# Fitting an antibody to an acidic loop on a Vibrio DUF2492 protein

An acidic, polar loop is a demanding surface to bind: groups that lose contact with water need new partners, and few greasy side chains are available to bury. Such a loop dominated this site on a DUF2492 family protein from an unclassified Vibrio. Nothing was measured experimentally; all structures and binding effects were computational predictions.

Target: MAQQIHGHTVLDILSENSLTREELKSYLTEKYGKDVLFHTCQSEGLDFDTLFDFFISKQKVSCVAGKFSSCAANKCAH

Starting antibody Fv: VH: QVQLQQSDAELVKPGASVKISCKASGYNVNKDRMHWVKQKPEQGLEWIGFISTEDGTTKYNEKFKGKATLTADKSSSTAYMQLNSLTSEDSAVYFCKMSAGGYWGQGTTLTVSS VL: DIVMTQSQKFMSTSLGNRVSVTCKASQNIDRMLAWFQQKPGQSPKTLIYSASSRYSGVPDRFTGSGSGTDFTLTINNVQSEDLAEYFCQQTYKTPFTFGGGTKLEIK

Structure prediction before any mutation:
């Protein structure tokens, strides 16, 4: 079943876990389906890779030894 | 299979208001946004706005603020668009759509005629 | 507002050919672009999201590419049922504006 969820869900997962990009993508696919889309406060209809590249570019996540975690408290304030 | 079923075509007089409905069926509509789009043959497609079916949050194209009002009834999986103070410029086909699954309603033709 | 330009209003091709529909954004929109197909007398059908991701049920002869400002929808092995108008839409920020459309004719 296709779903669209808020990108904050991804940041919430990473605030409690450190995961590789592949692990995170697999988890989201298993939980929400292979056709899951994401939105942000400003954007719409994103695949995982487009969303995650956006998070990296906006420094919403940080990477240590291939594992990502959330680094910003203000997920939509920017 | 998901289907977005819109209300029937409307023929109305200038100055009136109409409320177009869009019901999602055959699906467990989750926390998504219902978008509305206007199409005139000569002017292409225009995005009107969306409403989040989860919490009622709306976002409007500035061009349509005051013209369109978006509401939703989560219990019936139905979104609504009310168009106010109608003029001939509002005559168009109006679509609802969801990003999840890429679904579009069948369209509702609005004709504003004196 | 972000202006989406489809410079080709009309295109004509033959069955089996490959065609490319282009779309240019007035500013960077990353990969946040969707493609739609509208056959005469029908509602639009979504083909592509995030520049290159196909919706379920869309034939793999439809491919999307591009990032930033320049985007392309490529239709390989054109079929008769591909007679339609094709629109791009940026989904980067509101208002989510559409391109003017490209009408594909098949000889």
């Amino acid at each position: 079943m296709a779903q669209q969820i808020h990108g904050h869900t991804v940041l919430d997962i990473l605030s409690e876990n450190s995961l590789t990009r592949e692990e995170l993508k697999s988890y989201l696919t298993e939980k929400y389906g292979k056709d899951v889309l994401f939105h942000t406060c400003q954007s719409e209809g994103l695949d995982f890779d487009t969303l995650f590249d956006f998070f990296i570019s906006k420094q919403k996540v940080s990477c240590v030894a291939g594992k990502f975690s959330s680094c910003a408290a203000n997920k939509c304030a920017h | 299979q998901v289907q977005l079923q819109q209300s029937d075509a409307e023929l109305v007089k200038p100055g009136a208001s109409v409320k177009i409905s869009c019901k999602a069926s055959g699906y467990n509509v989750n926390k998504d946004r219902m978008h509305w789009v206007k199409q005139k043959p000569e002017q292409g497609l225009e995005w009107i706005g969306f409403i989040s079916t989860e919490d009622g949050t709306t976002k409007y194209n500035e061009k349509f603020k005051g013209k369109a009002t978006l509401t939703a009834d989560k219990s019936s999986s139905t979104a609504y668009m009310q168009l106010n103070s109608l003029t001939s410029e509002d005559s168009a086909v109006y679509f609802c759509k969801m990003s999840a699954g890429g679904y579009w309603g069948q369209g509702t033709t609005l004709t504003v005629s004196s | 507002d972000i202006v989406m330009t489809q410079s080709q209003k009309f295109m004509s091709t033959s069955l089996g050919n490959r065609v490319s529909v282009t779309c240019k954004a007035s500013q960077n929109i990353d990969r946040m672009l969707a493609w739609f197909q509208q056959k005469p007398g029908q509602s639009p059908k979504t083909l592509i999201y995030s520049a290159s991701s196909r919706y379920s049920g869309v034939p793999d002869r439809f491919t999307g590419s591009g990032s930033g400002t320049d985007f392309t929808l490529t239709i390989n092995n054109v079929q008769s049922e591909d007679l339609a108008e094709y629109f791009c839409q940026q989904t980067y920020k509101t208002p989510f504006t559409f391109g003017g459309g490209t009408k594909l004719e098949i000889k």

Numbering is sequential along each chain. Antibody residues are marked heavy-chain or light-chain, and unmarked residues belong to the target. Each mutant was built on, and compared with, the incumbent, the best design so far.

## 1. Heavy-chain R33→Y and A100→Q

Predicted affinity after these edits was sharply reduced, and the mutant could not be placed reliably on the target. In CDR-H1, heavy-chain R33 had formed a salt bridge with E44 and hydrogen bonds to H39 and the T40 and S43 backbone. In CDR-H3, heavy-chain A100 had rested against A2 and Q3. Tyrosine lacks arginine's charge and multiple donors, and glutamine needs more room than alanine, so either edit could have been responsible.

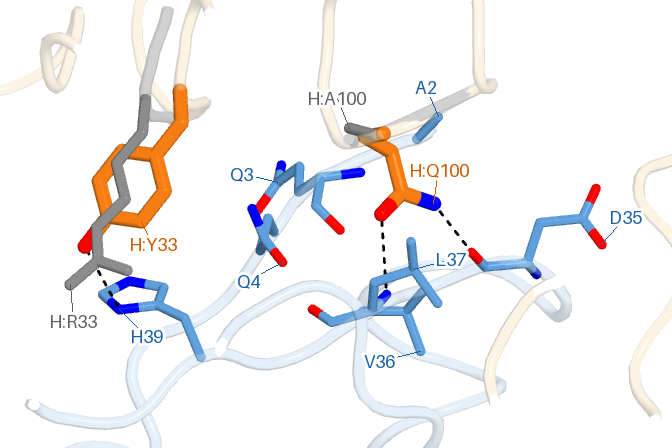
Heavy-chain R33→Y and A100→Q near target A2, Q3 and H39, with old side chains gray, new ones orange and target residues blue. Dashes in these pictures mark polar contacts in a single prediction; the text counts only contacts that most of the models share.

## 2. Heavy-chain A100→H and G101→Y

Judged against the incumbent, this CDR-H3 pair conferred greatly diminished predicted binding. Histidine only grazed Q3, Q4 and L37, while tyrosine exchanged glycine's faint contact with A2 for one with D35. Heavy-chain S99 gained a hydrogen bond to Q4 but stopped nestling against E44, and heavy-chain D32 lost its bond to Q4. Two rings may have been too bulky here.

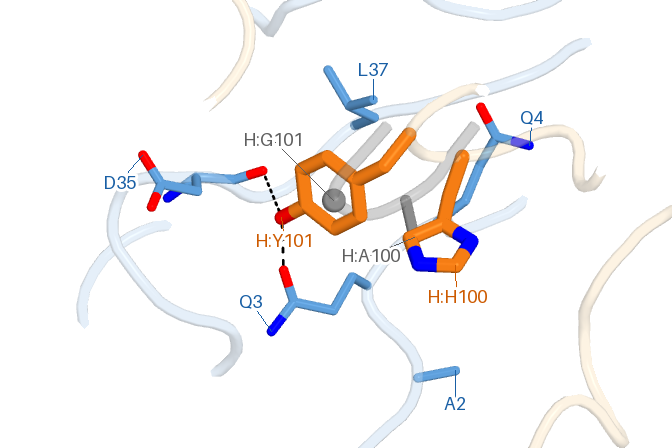
Heavy-chain A100→H and G101→Y beside target A2, Q3, Q4, D35 and L37.

## 3. Heavy-chain N30→H and light-chain Y49→V

This mutant was logged as likely much looser than the incumbent in the model. Heavy-chain position 30, in CDR-H1, made no lasting contact either way. The framework residue light-chain Y49 had lain against L37 and D47, whereas the shorter valine merely brushed L37 and G45. A new hydrogen bond from light-chain S56 to D35 evidently did not compensate. Losing the broad aromatic surface seemed the likelier cause.

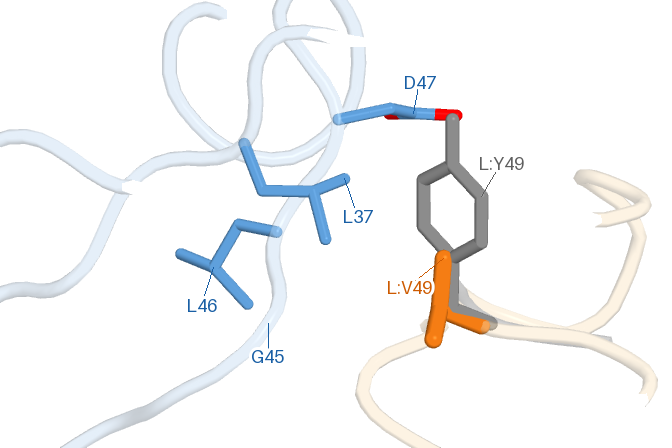
Light-chain Y49→V with target L37, G45, L46 and D47.

## 4. Heavy-chain R33→H and light-chain T91→W

The takeaway was that computed binding deteriorated severely. Histidine still met H39 and hydrogen-bonded to E44, but lacked arginine's salt bridge and bonds to H39, T40 and S43. In CDR-L3, tryptophan kept the backbone-to-backbone bond with E44 and reached G45, but lost threonine's additional bond to the E44 backbone. Both edits thus thinned the polar network around the loop.

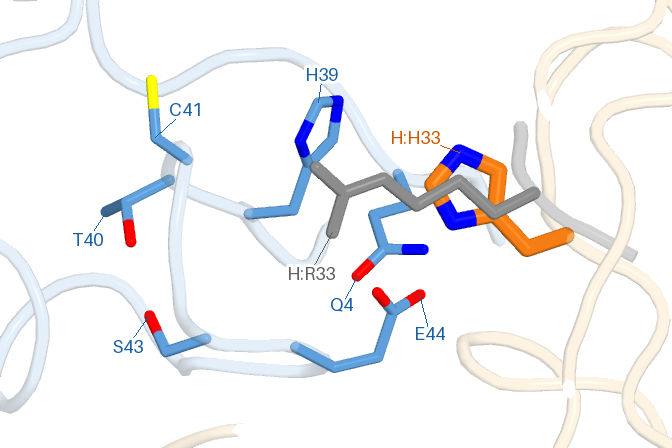
Heavy-chain R33→H among target H39, T40, S43 and E44.

## 5. Light-chain Y92→P and F96→W

Modelled binding after these CDR-L3 edits deteriorated. Proline, like tyrosine, only skimmed Q42 and S43. Tryptophan retained phenylalanine's contacts with Q42, S43 and E44 and added a hydrogen bond to the Q42 backbone. The contacts did not explain the decline, although proline could have strained the antibody loop.

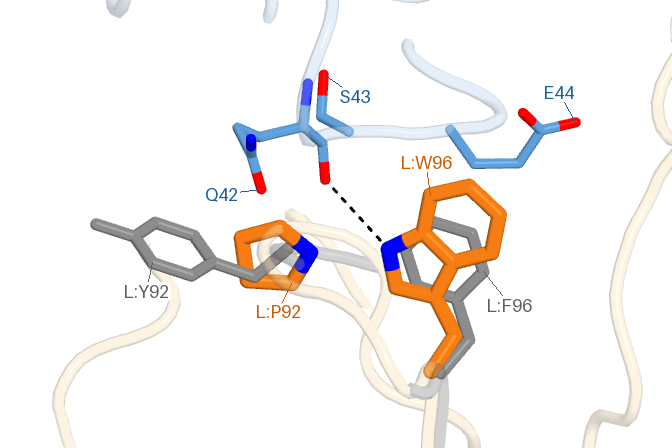
Light-chain Y92→P and F96→W beside target Q42, S43 and E44.

## 6. Heavy-chain Y27→K and K31→T

Predicted affinity after these CDR-H1 edits was improved, and the mutant became the incumbent. Lysine gave up tyrosine's contact with M1 without finding a steady partner, and threonine grazed Q4 just as the old lysine had. No new contact accounted for the gain, and neither edit could be credited separately.

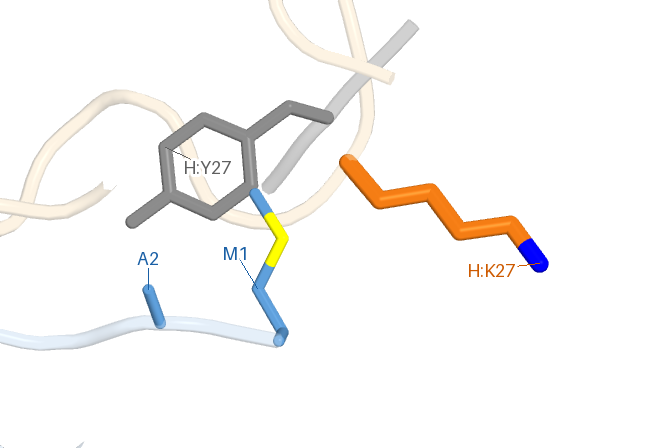
Heavy-chain Y27→K near target M1 and A2.

## 7. Light-chain T94→L and F96→L

Judged against the incumbent, this CDR-L3 pair conferred improved predicted binding, and both edits were carried forward. Light-chain T94 had hardly reached Q42; leucine settled against it and formed a backbone-to-backbone hydrogen bond. Light-chain L96 kept only the E44 contact, and heavy-chain K59 lost a bond to the C41 backbone. Because the new bond used main-chain atoms, the two leucines may have helped by seating the loop better.

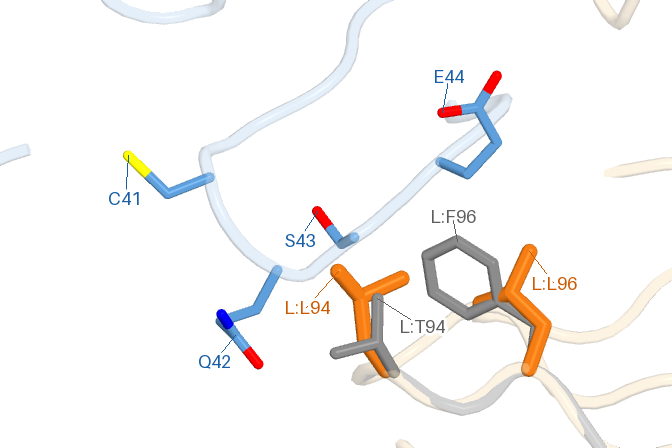
Light-chain T94→L and F96→L along target C41, Q42, S43 and E44.

## 8. Light-chain Y55→Q and T91→N

The model put this mutant far below the incumbent in likely binding strength. Asparagine reproduced threonine's contacts with E44, but glutamine abandoned the CDR-L2 tyrosine's contact with L37. The heavy-chain D32 bond to Q4 also went, as did packing of heavy-chain S99 against E44 and light-chain Y49 against D47. Uncovering hydrophobic L37 was a plausible cost, though asparagine could also have shifted the fit.

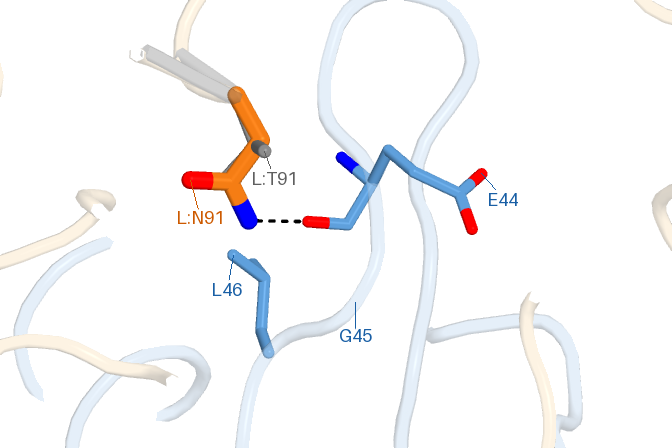
Light-chain T91→N beside target E44, G45 and L46.

## 9. Heavy-chain D32→H and S99→R

Here, predicted binding fell steeply. Histidine lost the CDR-H1 aspartate's hydrogen bond to Q4. The CDR-H3 serine had hydrogen-bonded to E44, but arginine lay against Q4 and G45 instead, forming no salt bridge. Heavy-chain R33 also lost its bond to S43. The long side chain probably could not fit where the small hydroxyl had served.

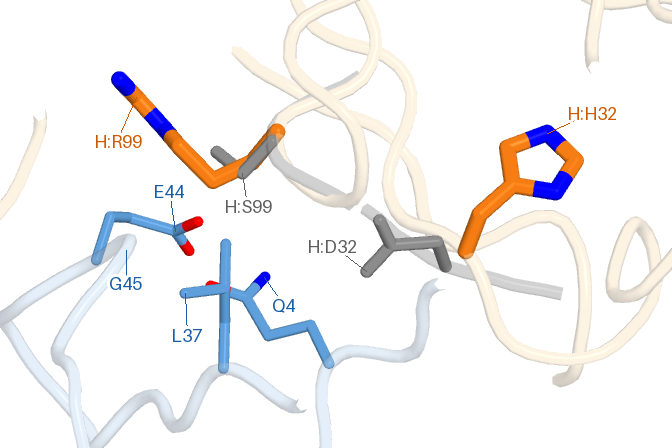
Heavy-chain D32→H and S99→R with target Q4, L37, E44 and G45.

## 10. Heavy-chain D32→Y and light-chain M32→L

Computed binding by this mutant deteriorated greatly. Tyrosine, like histidine before it, failed to hold Q4. In CDR-L1, methionine had spanned L46 and the helix residues T50 and F54, while leucine reached only L46. Neighbouring light-chain R31 lost its bond to the D49 backbone. Methionine's flexible, unbranched chain seemed better suited to this patch, although the heavy-chain edit clouded the comparison.

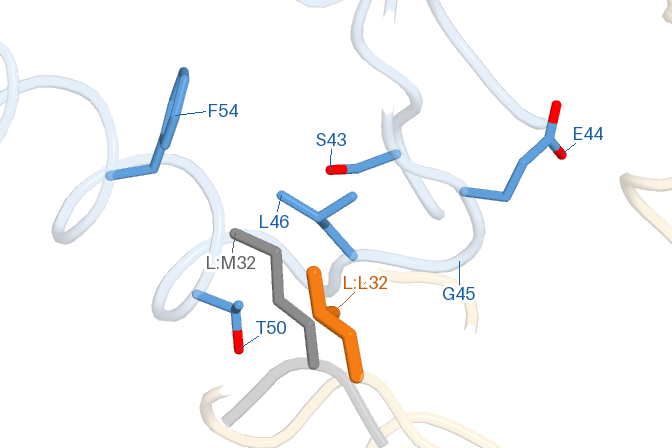
Light-chain M32→L near target L46, T50 and F54.

## 11. Heavy-chain K27→Y and light-chain T91→H

Predicted affinity after these edits was drastically reduced, and no dependable bound arrangement emerged. Heavy-chain K27 had no steady contact to lose, and tyrosine there had been compatible with the starting complex. Suspicion therefore fell mainly on histidine, whose ring may have disrupted threonine's close fit against E44.

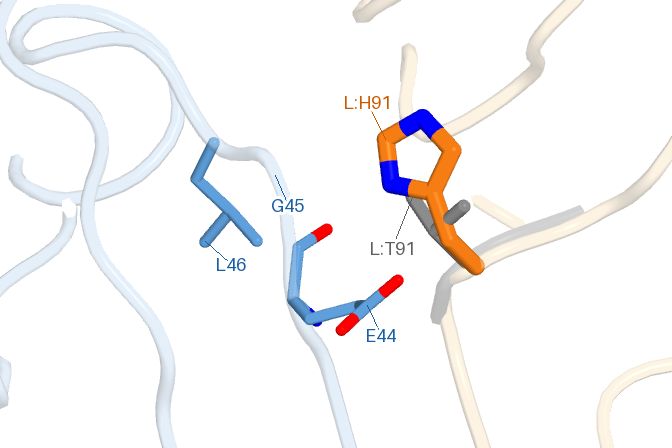
Light-chain T91→H next to target E44, G45 and L46.

## 12. Heavy-chain N30→S and light-chain L96→H

Judged against the incumbent, this pair conferred essentially no change in predicted binding, and it was not retained. Serine made only fleeting contact with M1 and A2. Histidine kept leucine's contact with E44, added S43 and hydrogen-bonded to the Q42 backbone. Light-chain L94 still bonded to Q42, but no longer backbone to backbone. Gains and losses may have cancelled.

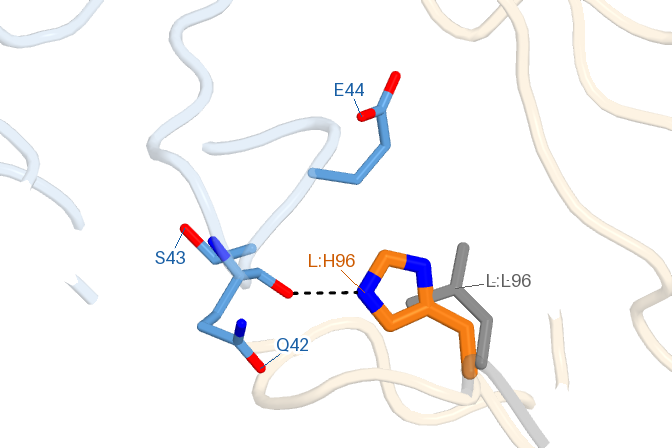
Light-chain L96→H beside target Q42, S43 and E44.

## 13. Heavy-chain V29→Y and S99→L

This mutant was predicted to bind far more loosely than the incumbent. Heavy-chain position 29, in CDR-H1, stayed clear of the target. Leucine lay against E44 and G45 but could not supply serine's hydrogen bond. Heavy-chain R33 lost its bonds to T40 and S43, and heavy-chain D32 its bond to Q4. As with arginine, extra bulk at heavy-chain position 99 appeared to disturb the neighbours.

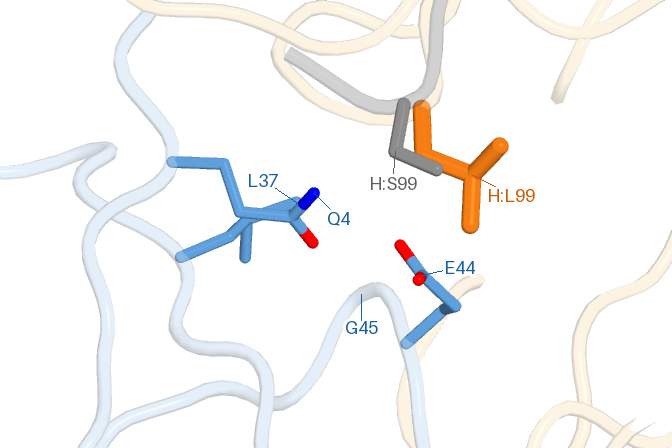
Heavy-chain S99→L among target Q4, L37, E44 and G45.

## 14. Light-chain S53→V and T91→K

The upshot was a large drop in modelled binding. In CDR-L2, valine removed the hydroxyl that had hydrogen-bonded to D47. Lysine gained a salt bridge with E44 but lost threonine's extra bond to its backbone. Packing of heavy-chain S99 against E44 and light-chain Y55 against L37 also disappeared. The added charge apparently could not repay these losses.

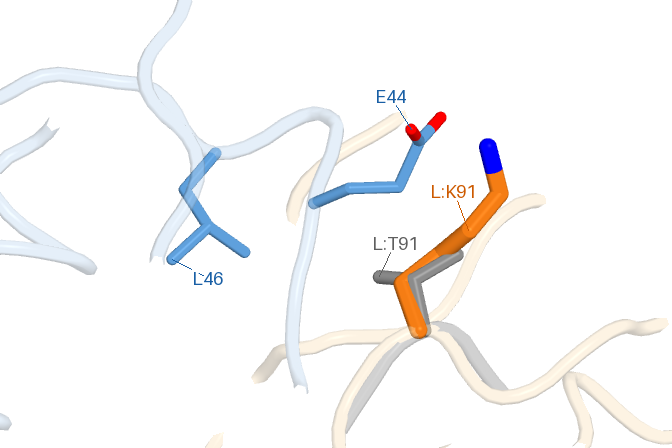
Light-chain T91→K with target E44 and L46.

## 15. Light-chain L94→M and L96→R

Predicted binding after these CDR-L3 edits deteriorated markedly. Methionine lost leucine's backbone bond and snug contact with Q42. Arginine formed a salt bridge with E44 and bonded to the Q42 backbone, but heavy-chain R33 lost its bonds to T40 and S43, and heavy-chain H35 stopped packing against E44. A second arginine may have crowded the existing network.

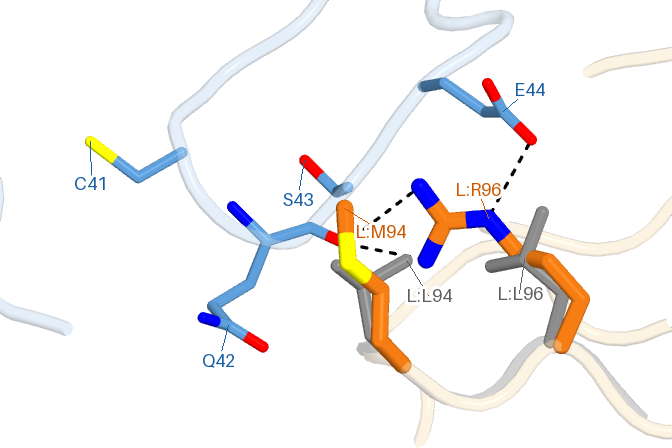
Light-chain L94→M and L96→R along target C41, Q42, S43 and E44.

## The final design and what the predictions favor

Mutant 7 was best overall, carrying heavy-chain Y27→K and K31→T with light-chain T94→L and F96→L. It was predicted to bind better than the start, through a confidently modelled interface.

Final antibody Fv: VH: QVQLQQSDAELVKPGASVKISCKASGKNVNTDRMHWVKQKPEQGLEWIGFISTEDGTTKYNEKFKGKATLTADKSSSTAYMQLNSLTSEDSAVYFCKMSAGGYWGQGTTLTVSS VL: DIVMTQSQKFMSTSLGNRVSVTCKASQNIDRMLAWFQQKPGQSPKTLIYSASSRYSGVPDRFTGSGSGTDFTLTINNVQSEDLAEYFCQQTYKLPLTFGGGTKLEIK

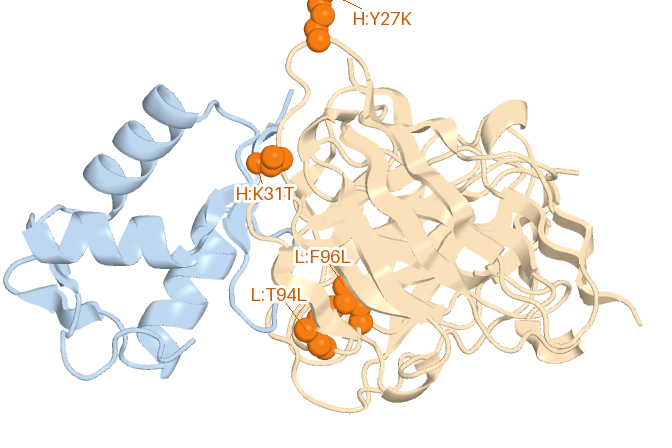
The final complex, with target pale blue, antibody pale orange and side chains differing from the start as orange spheres.

Because edits came in pairs, single-position preferences remain inferences. The predictions favored surrounding E44 with well-placed polar partners: arginine at heavy-chain 33, histidine at heavy-chain 35, and small hydroxyl residues at heavy-chain 99 and light-chain 91. Leucines suited light-chain 94 and 96, beside Q42 and E44, although histidine seemed tolerable at 96.

On the flanks, they favored heavy-chain D32 and a small heavy-chain A100 near Q4, light-chain Y49 and Y55 over L37, and light-chain M32 across L46, T50 and F54. Light-chain S50 and S53 supplied hydrogen bonds to D47, and light-chain R31, never varied, paired with D53.

The predictions disfavored bulkier CDR-H3 residues, removing the tyrosines over L37, and adding positive side chains around E44 at the expense of existing hydrogen bonds.